The target is a PIN domain-containing protein from Actinomycetes.

Target sequence: MSLPRRRVLLIDTSVLLEIIKVPFEADRHDEVVELFQRHMDSGIELRLPTATVLETGAHLRRIKNGNARRECARSFVRFLTSALDDEAPWSFLEFTWSREVIQDLLAGTGHGYSLEQSLADGIFEIGDLMIVEEWRRTRASVLKKVVDVDVWTLDTTLRAVIDSLRDPADR

Starting minibinder sequence: SAAFLRLYRAYEDAVEASGATDDDGFADWLDRFLDENLGEYVRDAGIDDDDDSVADARSRLKEFFSFLFLLFFRR

Co-folded model of the target and the binder:
């Protein structure tokens, strides 16, 4: 009889866009809010990857309506500053650029396609590869028997890649 | 769950109408909101109606709605 593992969830860009209600990218807001509440109730450790911060910022720049863009920018900044003020139910995922990170990205972070192939064939954007890399490094830093590290995403391609790389028993 | 979504939609409408923008006003408002809505939520969600279970649900909802207030409404 095994005890349930602690869960760590990396918040992907698709989820954050829903949380902050980015126009035309938040059709599943209610679903995501419900899951967010359940994750908090379950004591799941939520972590914010660097790639999510960068990609969300890029999406906000593309909002055409000025009032909506200002509101989303405010919510995004509050999302970030709440963790700095110890008021958030998540923490930043520590990340440092290194030669190893670049080498991993060039090799495709284990999903079976090089960076060149992924970009050329339209399989992944670089942000998706970054999420996989941040997930792999987080997963490598813990005892897998004790901690389950997963990605919280609405992107079916990213979901499939993460699932293919996880231990089937983790599912 | 359907119960949580009904509560969340009620919260969203009511907090916007409340005009609350600071922590003290919101905390008082949220207590009243939960006094009015928690009973139905507990019943609809199938949460045990013993004092400890209800207090736990209230505490978790206060934490979550306080965070949403911080995110969208606090000045």
């Amino acid at each position: 009889m095994s005890l349930p593992r602690r869960r760590v969830l990396l918040i992907d860009t698709s989820v954050l866009l829903e949380i902050i209600k980015v126009p035309f990218e938040a059709d599943r807001h209610d679903e995501v809010v419900e899951l967010f509440q359940r994750h908090m109730d379950s004591g799941i450790e939520l972590r914010l990857p660097t790639a999510t911060v960068l990609e969300t910022g890029a999406h906000l720049r593309r909002i055409k309506n000025g009032n909506a863009r200002r509101e989303c920018a405010r919510s995004f900044v509050r999302f970030l500053t709440s963790a700095l003020d110890d008021e958030a139910p998540w923490s930043f995922l520590e990340f440092t650029w290194s030669r190893e990170v670049i080498q991993d990205l060039l090799a495709g972070t284990g999903h079976g396609y090089s960076l060149e192939q992924s970009l050329a064939d339209g399989i992944f954007e670089i942000g998706d590869l970054m999420i996989v890399e941040e997930w792999r490094r987080t997963r490598a830093s813990v005892l897998k028997k004790v901690v389950d590290v997963d990605v919280w995403t609405l992107d079916t391609t990213l979901r499939a890649v993460i699932d293919s790389l996880r231990d089937p028993a983790d599912r | 769950s359907a119960a949580f979504l009904r509560l969340y939609r009620a919260y969203e409408d009511a907090v916007e109408a409340s005009g609350a923008t600071d922590d003290d006003g919101f905390a008082d408002w949220l207590d009243r909101f939960l006094d009015e809505n928690l009973g139905e939520y507990v019943r609809d969600a199938g949460i045990d109606d013993d004092d400890d279970s209800v207090a736990d649900a209230r505490s978790r909802l206060k934490e979550f709605f306080s965070f949403l207030f911080l995110l969208f409404f606090r000045r």

Every structure and every effect on binding described here comes from computation, not from experiment.

Problem: The starting design is our template, the best design so far. Its Phe4 rests against target Val33, Glu34 and Gln37, and its Glu63 against target Met40. Is predicted binding stronger or weaker with F4L/E63Y?

Solution: Weaker. The variant has no reliable placement on the target, so contacts cannot tell us which mutation matters.

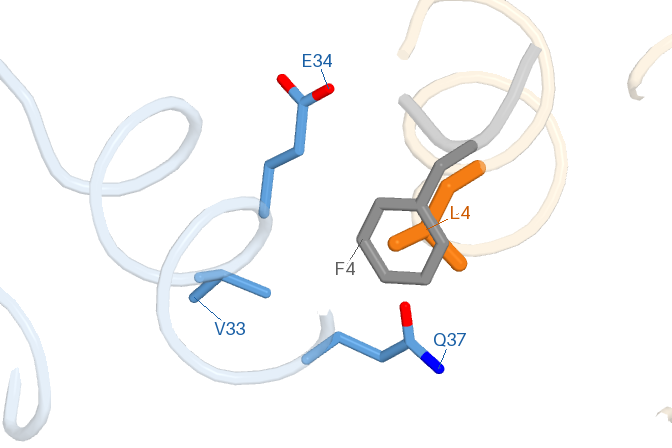
F4L beside target Val33, Glu34 and Gln37, with the old side chain gray, the new one orange and the target's residues blue. Dashes in these pictures mark polar contacts in a single prediction; some don't hold up in repeat predictions, and the text doesn't count them.

Problem: Binder Phe67 touches target Phe36, Phe79, Ala88 and Pro89, while binder Arg74 bonds with target Arg78 and Glu87. Would F67Y/R74D disrupt binding?

Solution: No, predicted binding improves, and this becomes the template. Tyr67 adds hydrogen bonds to target Ser82 and Trp90, so its hydroxyl may suit the polar rim of this hydrophobic patch. Asp74 loses the Glu87 salt bridge but keeps the backbone bond to Arg78.

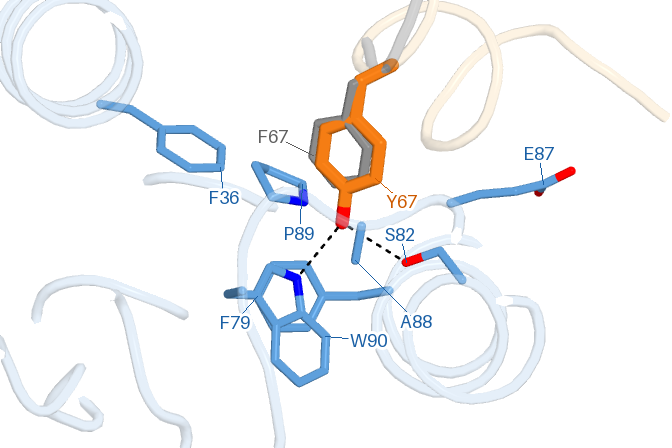
F67Y among target Phe36, Ser82, Pro89 and Trp90.

Problem: Binder Leu70 only grazes target Arg78, Ser82 and Glu87, and binder Asp74 has that backbone bond to Arg78. What's the verdict on L70R/D74N?

Solution: Favorable: stronger predicted binding, and both mutations are kept. Arg70 forms a salt bridge with target Glu87 and a backbone bond to Arg78, while Asn74 makes little contact. Restoring a positive partner for Glu87 may help, as may binder Arg75's new contact with target Glu71.

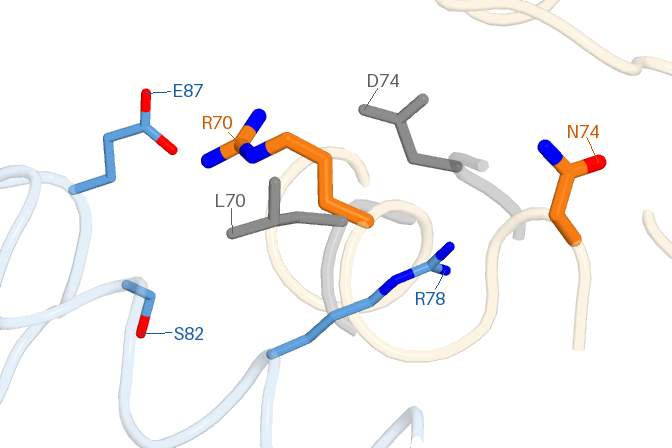
L70R/D74N near target Arg78, Ser82 and Glu87.

Problem: In the binder's third helix, Arg60 pairs with target Asp41, and Phe64 lies against target Val33, Phe36, Gln37 and Met40. After R60S/F64L, how well does this binder bind?

Solution: Better than before, by prediction, so the template takes both. Ser60 hydrogen-bonds to Asp41, and Leu64 keeps all those neighbors but Met40. Binder Leu68 now reaches target Val33, suggesting that smaller side chains let the helix settle more snugly.

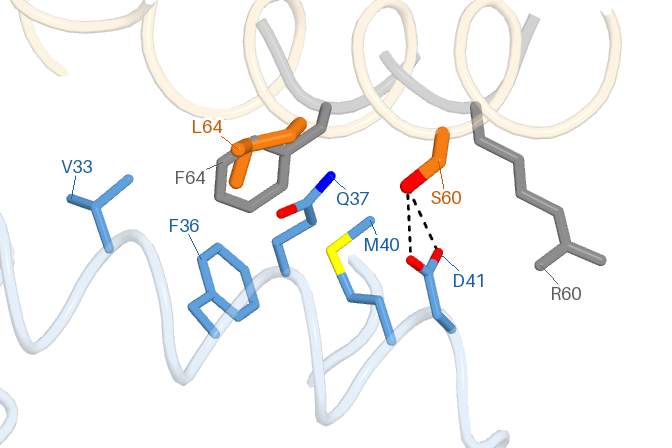
R60S/F64L against target Val33, Phe36, Gln37, Met40 and Asp41.

Problem: Binder Arg70 pairs with target Glu87, and the backbone of binder Phe73 bonds to target Arg78. Pick the word for R70Y/F73E binding: stronger or weaker?

Solution: Neither; it is predicted to be about equal, and the template stays. Tyr70 leans on Arg78 and bonds to it through the backbone, perhaps offsetting the lost salt bridge. Glu73 keeps its backbone bond, which needs no particular side chain.

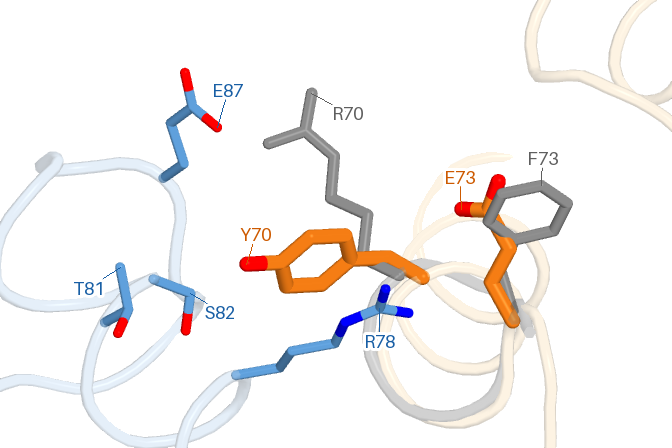
R70Y/F73E beside target Arg78, Thr81, Ser82 and Glu87.

Problem: Binder Leu5, in the first helix, touches target Asp30, and binder Leu68 touches target Val33. Would L5M/L68S disrupt binding?

Solution: Yes, predicted binding falls sharply, and no dependable bound arrangement emerges. Serine may leave the hydrophobic Val33 poorly covered, but this step cannot separate the two mutations.

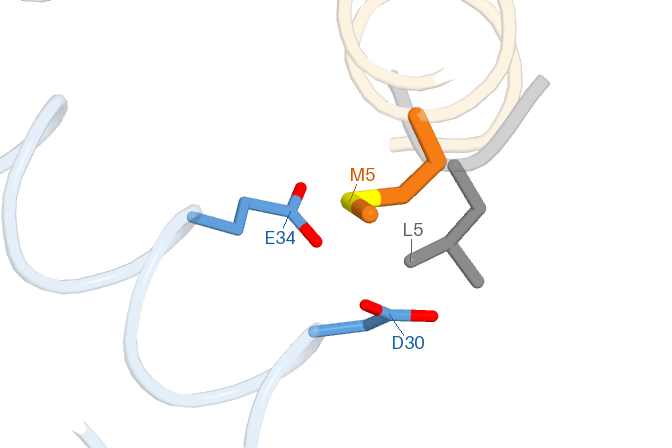
L5M near target Asp30 and Glu34.

Problem: Binder Phe4 covers target Val33, Glu34 and Gln37. The binder's last residue, Arg75, touches target Glu71 and hydrogen-bonds to target Ser75 and the Ile20 backbone. What's the verdict on F4V/R75H?

Solution: Unfavorable: weaker predicted binding. Val4 loses Val33, and His75 merely brushes target Arg78. Both replacements seem too short to do their predecessors' work.

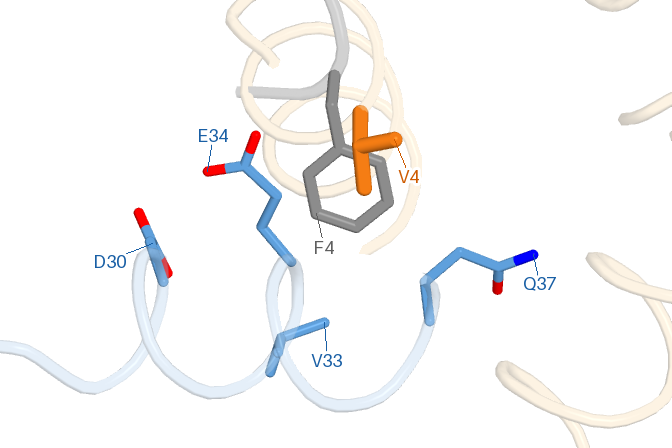
F4V beside target Asp30, Val33, Glu34 and Gln37.

Problem: Binder Lys62 has no lasting target contact. Binder Leu71 lies against target Arg78 and Phe79, and the backbones of binder Leu71 and Phe73 bond to target Ser75 and Arg78, respectively. After K62S/L71I/F73V, how well does it bind?

Solution: The prediction is better than before, and all three join the template. Both backbone bonds persist, Ser62 stays out of contact, and Ile71 now nestles against target Ser75 and Trp90. Isoleucine's branching may fit this spot better, though its contribution is not isolated.

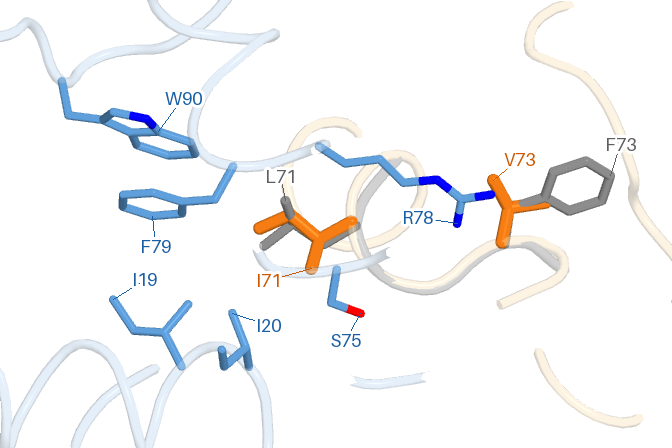
L71I/F73V among target Ser75, Arg78, Phe79 and Trp90.

Problem: Binder Tyr67 touches target Met40 and the loop from Glu87 to Trp90. Binder Asn74 hardly engages, whereas binder Arg75 holds target Ile20, Glu71, Arg74 and Ser75. Is binding stronger or weaker with Y67L/N74W/R75N?

Solution: Much weaker, as computed. Leu67 retains only Met40 and Pro89, and Asn75 loses the arginine's whole network. These losses probably outweigh Trp74's new backbone bond to target Arg78.

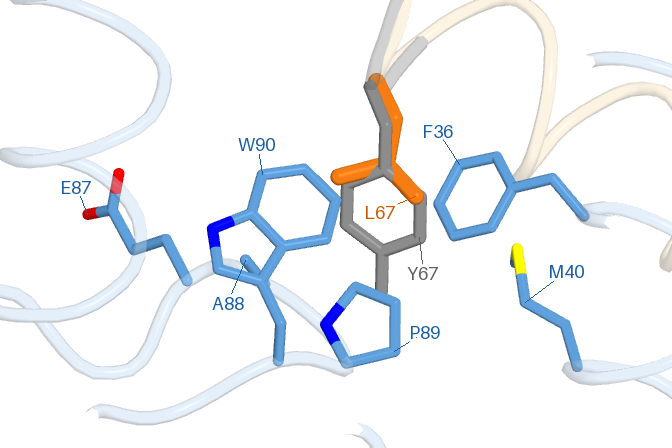
Y67L beside target Met40, Glu87, Ala88, Pro89 and Trp90.

Problem: Binder Glu12 forms a salt bridge with target Lys21 but sits near the like-charged target Asp30. Binder Arg75 has the network just described. Would E12R/R75M disrupt binding?

Solution: Yes, severely in the prediction. Arg12 pairs with Asp30 but faces Lys21, exchanging one repulsion for another. Met75 only skims target Arg78, and its inability to replace arginine's side-chain hydrogen bonds is a likely cost.

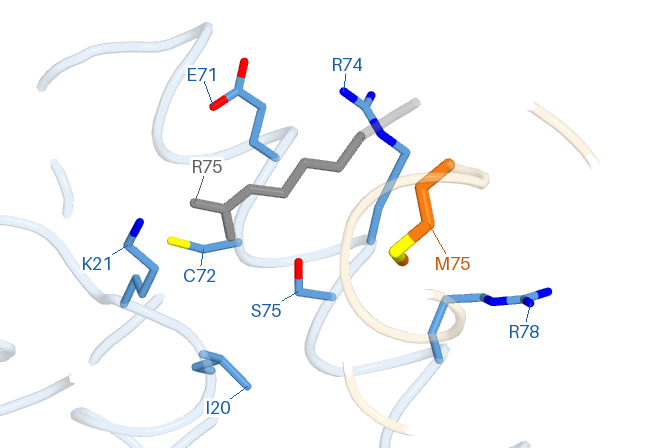
R75M near target Ile20, Glu71, Arg74, Ser75 and Arg78.

Problem: In the binder's first helix, Phe4 sits on target Val33, Glu34 and Gln37, and Glu12 pairs with target Lys21. What's the verdict on F4N/E12P?

Solution: Very unfavorable: far weaker predicted binding, with no trustworthy placement. Asparagine lacks the ring's hydrophobic surface, while proline removes a charge and may distort the helix.

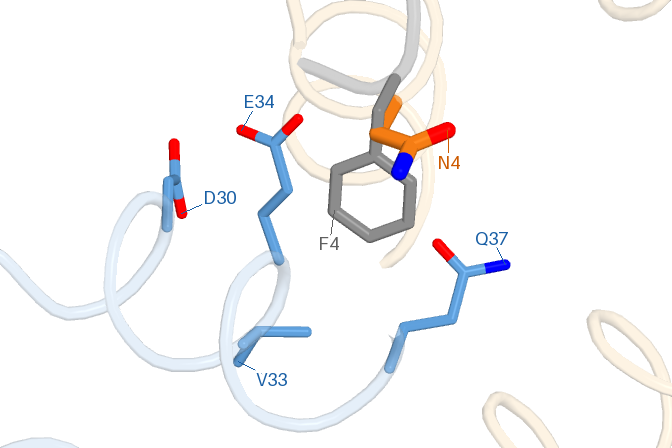
F4N, laid onto the earlier design's pose, near target Val33, Glu34 and Gln37.

Problem: Binder Ser1 hydrogen-bonds to target Glu34, binder Arg70 to the backbone of target Glu87, and binder Arg75 to target Ile20, Arg74 and Ser75. After S1Y/R70E/R75K, how well does it bind?

Solution: It is expected to bind far less well, and its position is too uncertain to read contacts from. Glu70 might repel Glu87, and lysine may not reproduce arginine's spread of hydrogen bonds.

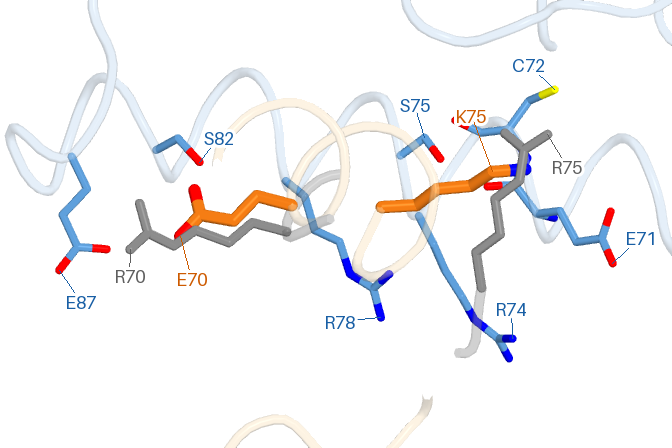
R70E/R75K, laid onto the earlier design's pose, near target Glu71, Ser75, Arg78 and Glu87.

Problem: Binder Ala2 and Asp31 make no consistent target contact, while binder Tyr67 spans target Met40 and the Glu87 to Trp90 loop. Pick the word for A2G/D31E/Y67F binding: stronger or weaker?

Solution: Neither; predicted binding is about equal, so the template is unchanged. Phe67 touches target Phe36, Phe79, Ser82, Ala88, Pro89 and Trp90. In this setting the ring apparently matters more than the hydroxyl.

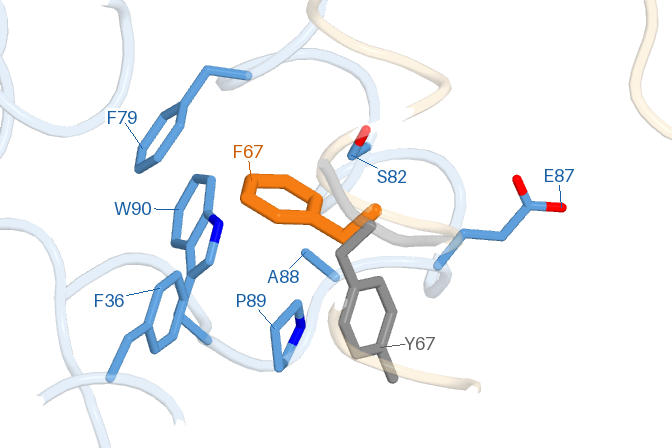
Y67F among target Phe36, Phe79, Ser82, Pro89 and Trp90.

Problem: Binder Phe4 covers target Val33, Glu34 and Gln37, binder Ile71 meets target Ser75 and Trp90, and binder Arg75 reaches target Ile20, Glu71, Arg74 and Ser75. Would F4G/I71F/R75K disrupt binding?

Solution: Yes, modelled binding is far weaker, and no convincing complex forms. Plausibly, glycine leaves a gap, phenylalanine crowds its site and lysine gives up hydrogen bonds, but there are no contacts to confirm this.

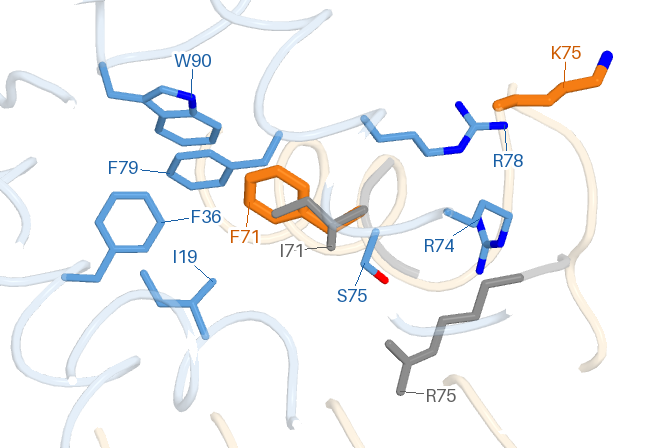
I71F/R75K near target Arg74, Ser75, Phe79 and Trp90.

Problem: Binder Leu64 touches target Val33, Phe36 and Gln37, and binder Tyr67 touches target Met40 and the Glu87 to Trp90 loop. What's the verdict on L64F/Y67F?

Solution: Unfavorable: weaker predicted binding. Phe64 adds Met40 and Phe67 picks up target Phe36, Phe79 and Ser82, but binder Leu68 loses Val33 and binder Ser60 loses its bond to Gln37. Since Y67F is tolerated in an earlier step, the likelier cause is Phe64 holding its neighbors off the target.

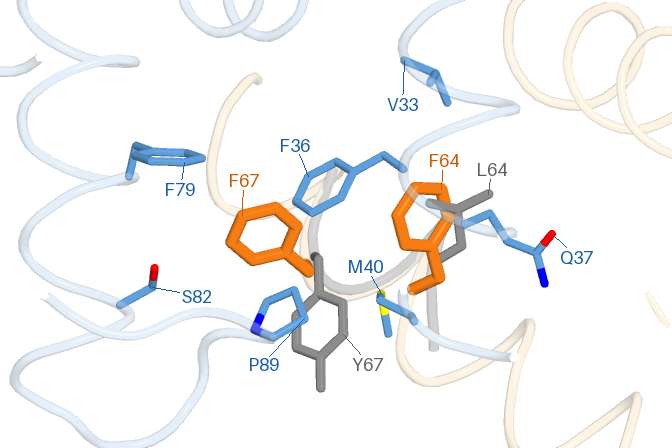
L64F/Y67F against target Val33, Phe36, Gln37, Met40 and Phe79.

Problem: Binder Leu5 touches target Asp30, binder Leu64 lies on target Val33, Phe36 and Gln37, and binder Ile71 meets target Ser75 and Trp90. After L5E/L64F/I71M, how well does it bind?

Solution: Far less well, by prediction. Glu5 brings negative charge close to target Glu34, Met71 touches target Phe79 and Trp90 but loses the backbone bond to Ser75, and Phe64 again comes with lost contacts at binder Ser60 and Leu68. Repulsion and poorer fit probably combine.

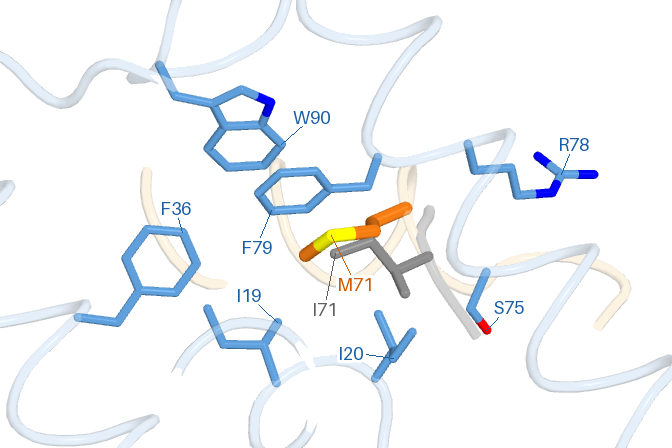
I71M among target Ser75, Arg78, Phe79 and Trp90.

The best design is the template produced by the K62S/L71I/F73V step. It carries R60S/K62S/F64L/F67Y/L70R/L71I/F73V/R74N relative to the start and is predicted to bind far better, with a confidently modelled interface.

Final sequence: SAAFLRLYRAYEDAVEASGATDDDGFADWLDRFLDENLGEYVRDAGIDDDDDSVADARSSLSELFSYLFRIFVNR

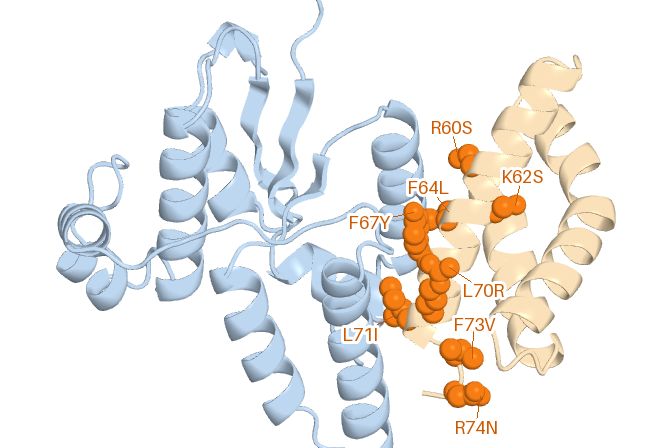
The final complex, with the target pale blue, the binder pale orange and the side chains that differ from the start as orange spheres.

So what does this target want from a binder? Mutations come in groups here, so preferences at single positions are inferences. Along the binder's third helix, the predictions favor well-fitted hydrophobic side chains: leucine at 64 and 68 against target Val33, an aromatic ring at 67 against the loop around target Pro89, isoleucine at 71 beside target Trp90, and the unvaried Phe72 on target Ile20. On the first helix they favor Phe4 and Leu5.

Polar contacts surround this core. Binder Ser60 bonds to target Gln37 and Asp41, and binder Tyr8, Arg9 and Glu12 meet target His29, Asp30 and Lys21, respectively. Arginine suits binder position 70, though tyrosine appears tolerated, and position 73 works through its backbone. Arginine looks especially valuable at binder position 75, since every variant replacing it fares worse.

The predictions disfavor shrinking binder Phe4, replacing Arg75, losing the ring at 67, restoring bulk at 64, and placing serine at 68 or proline at 12. They also argue against acidic residues at binder positions 5 and 70, which face the target's own negative charges.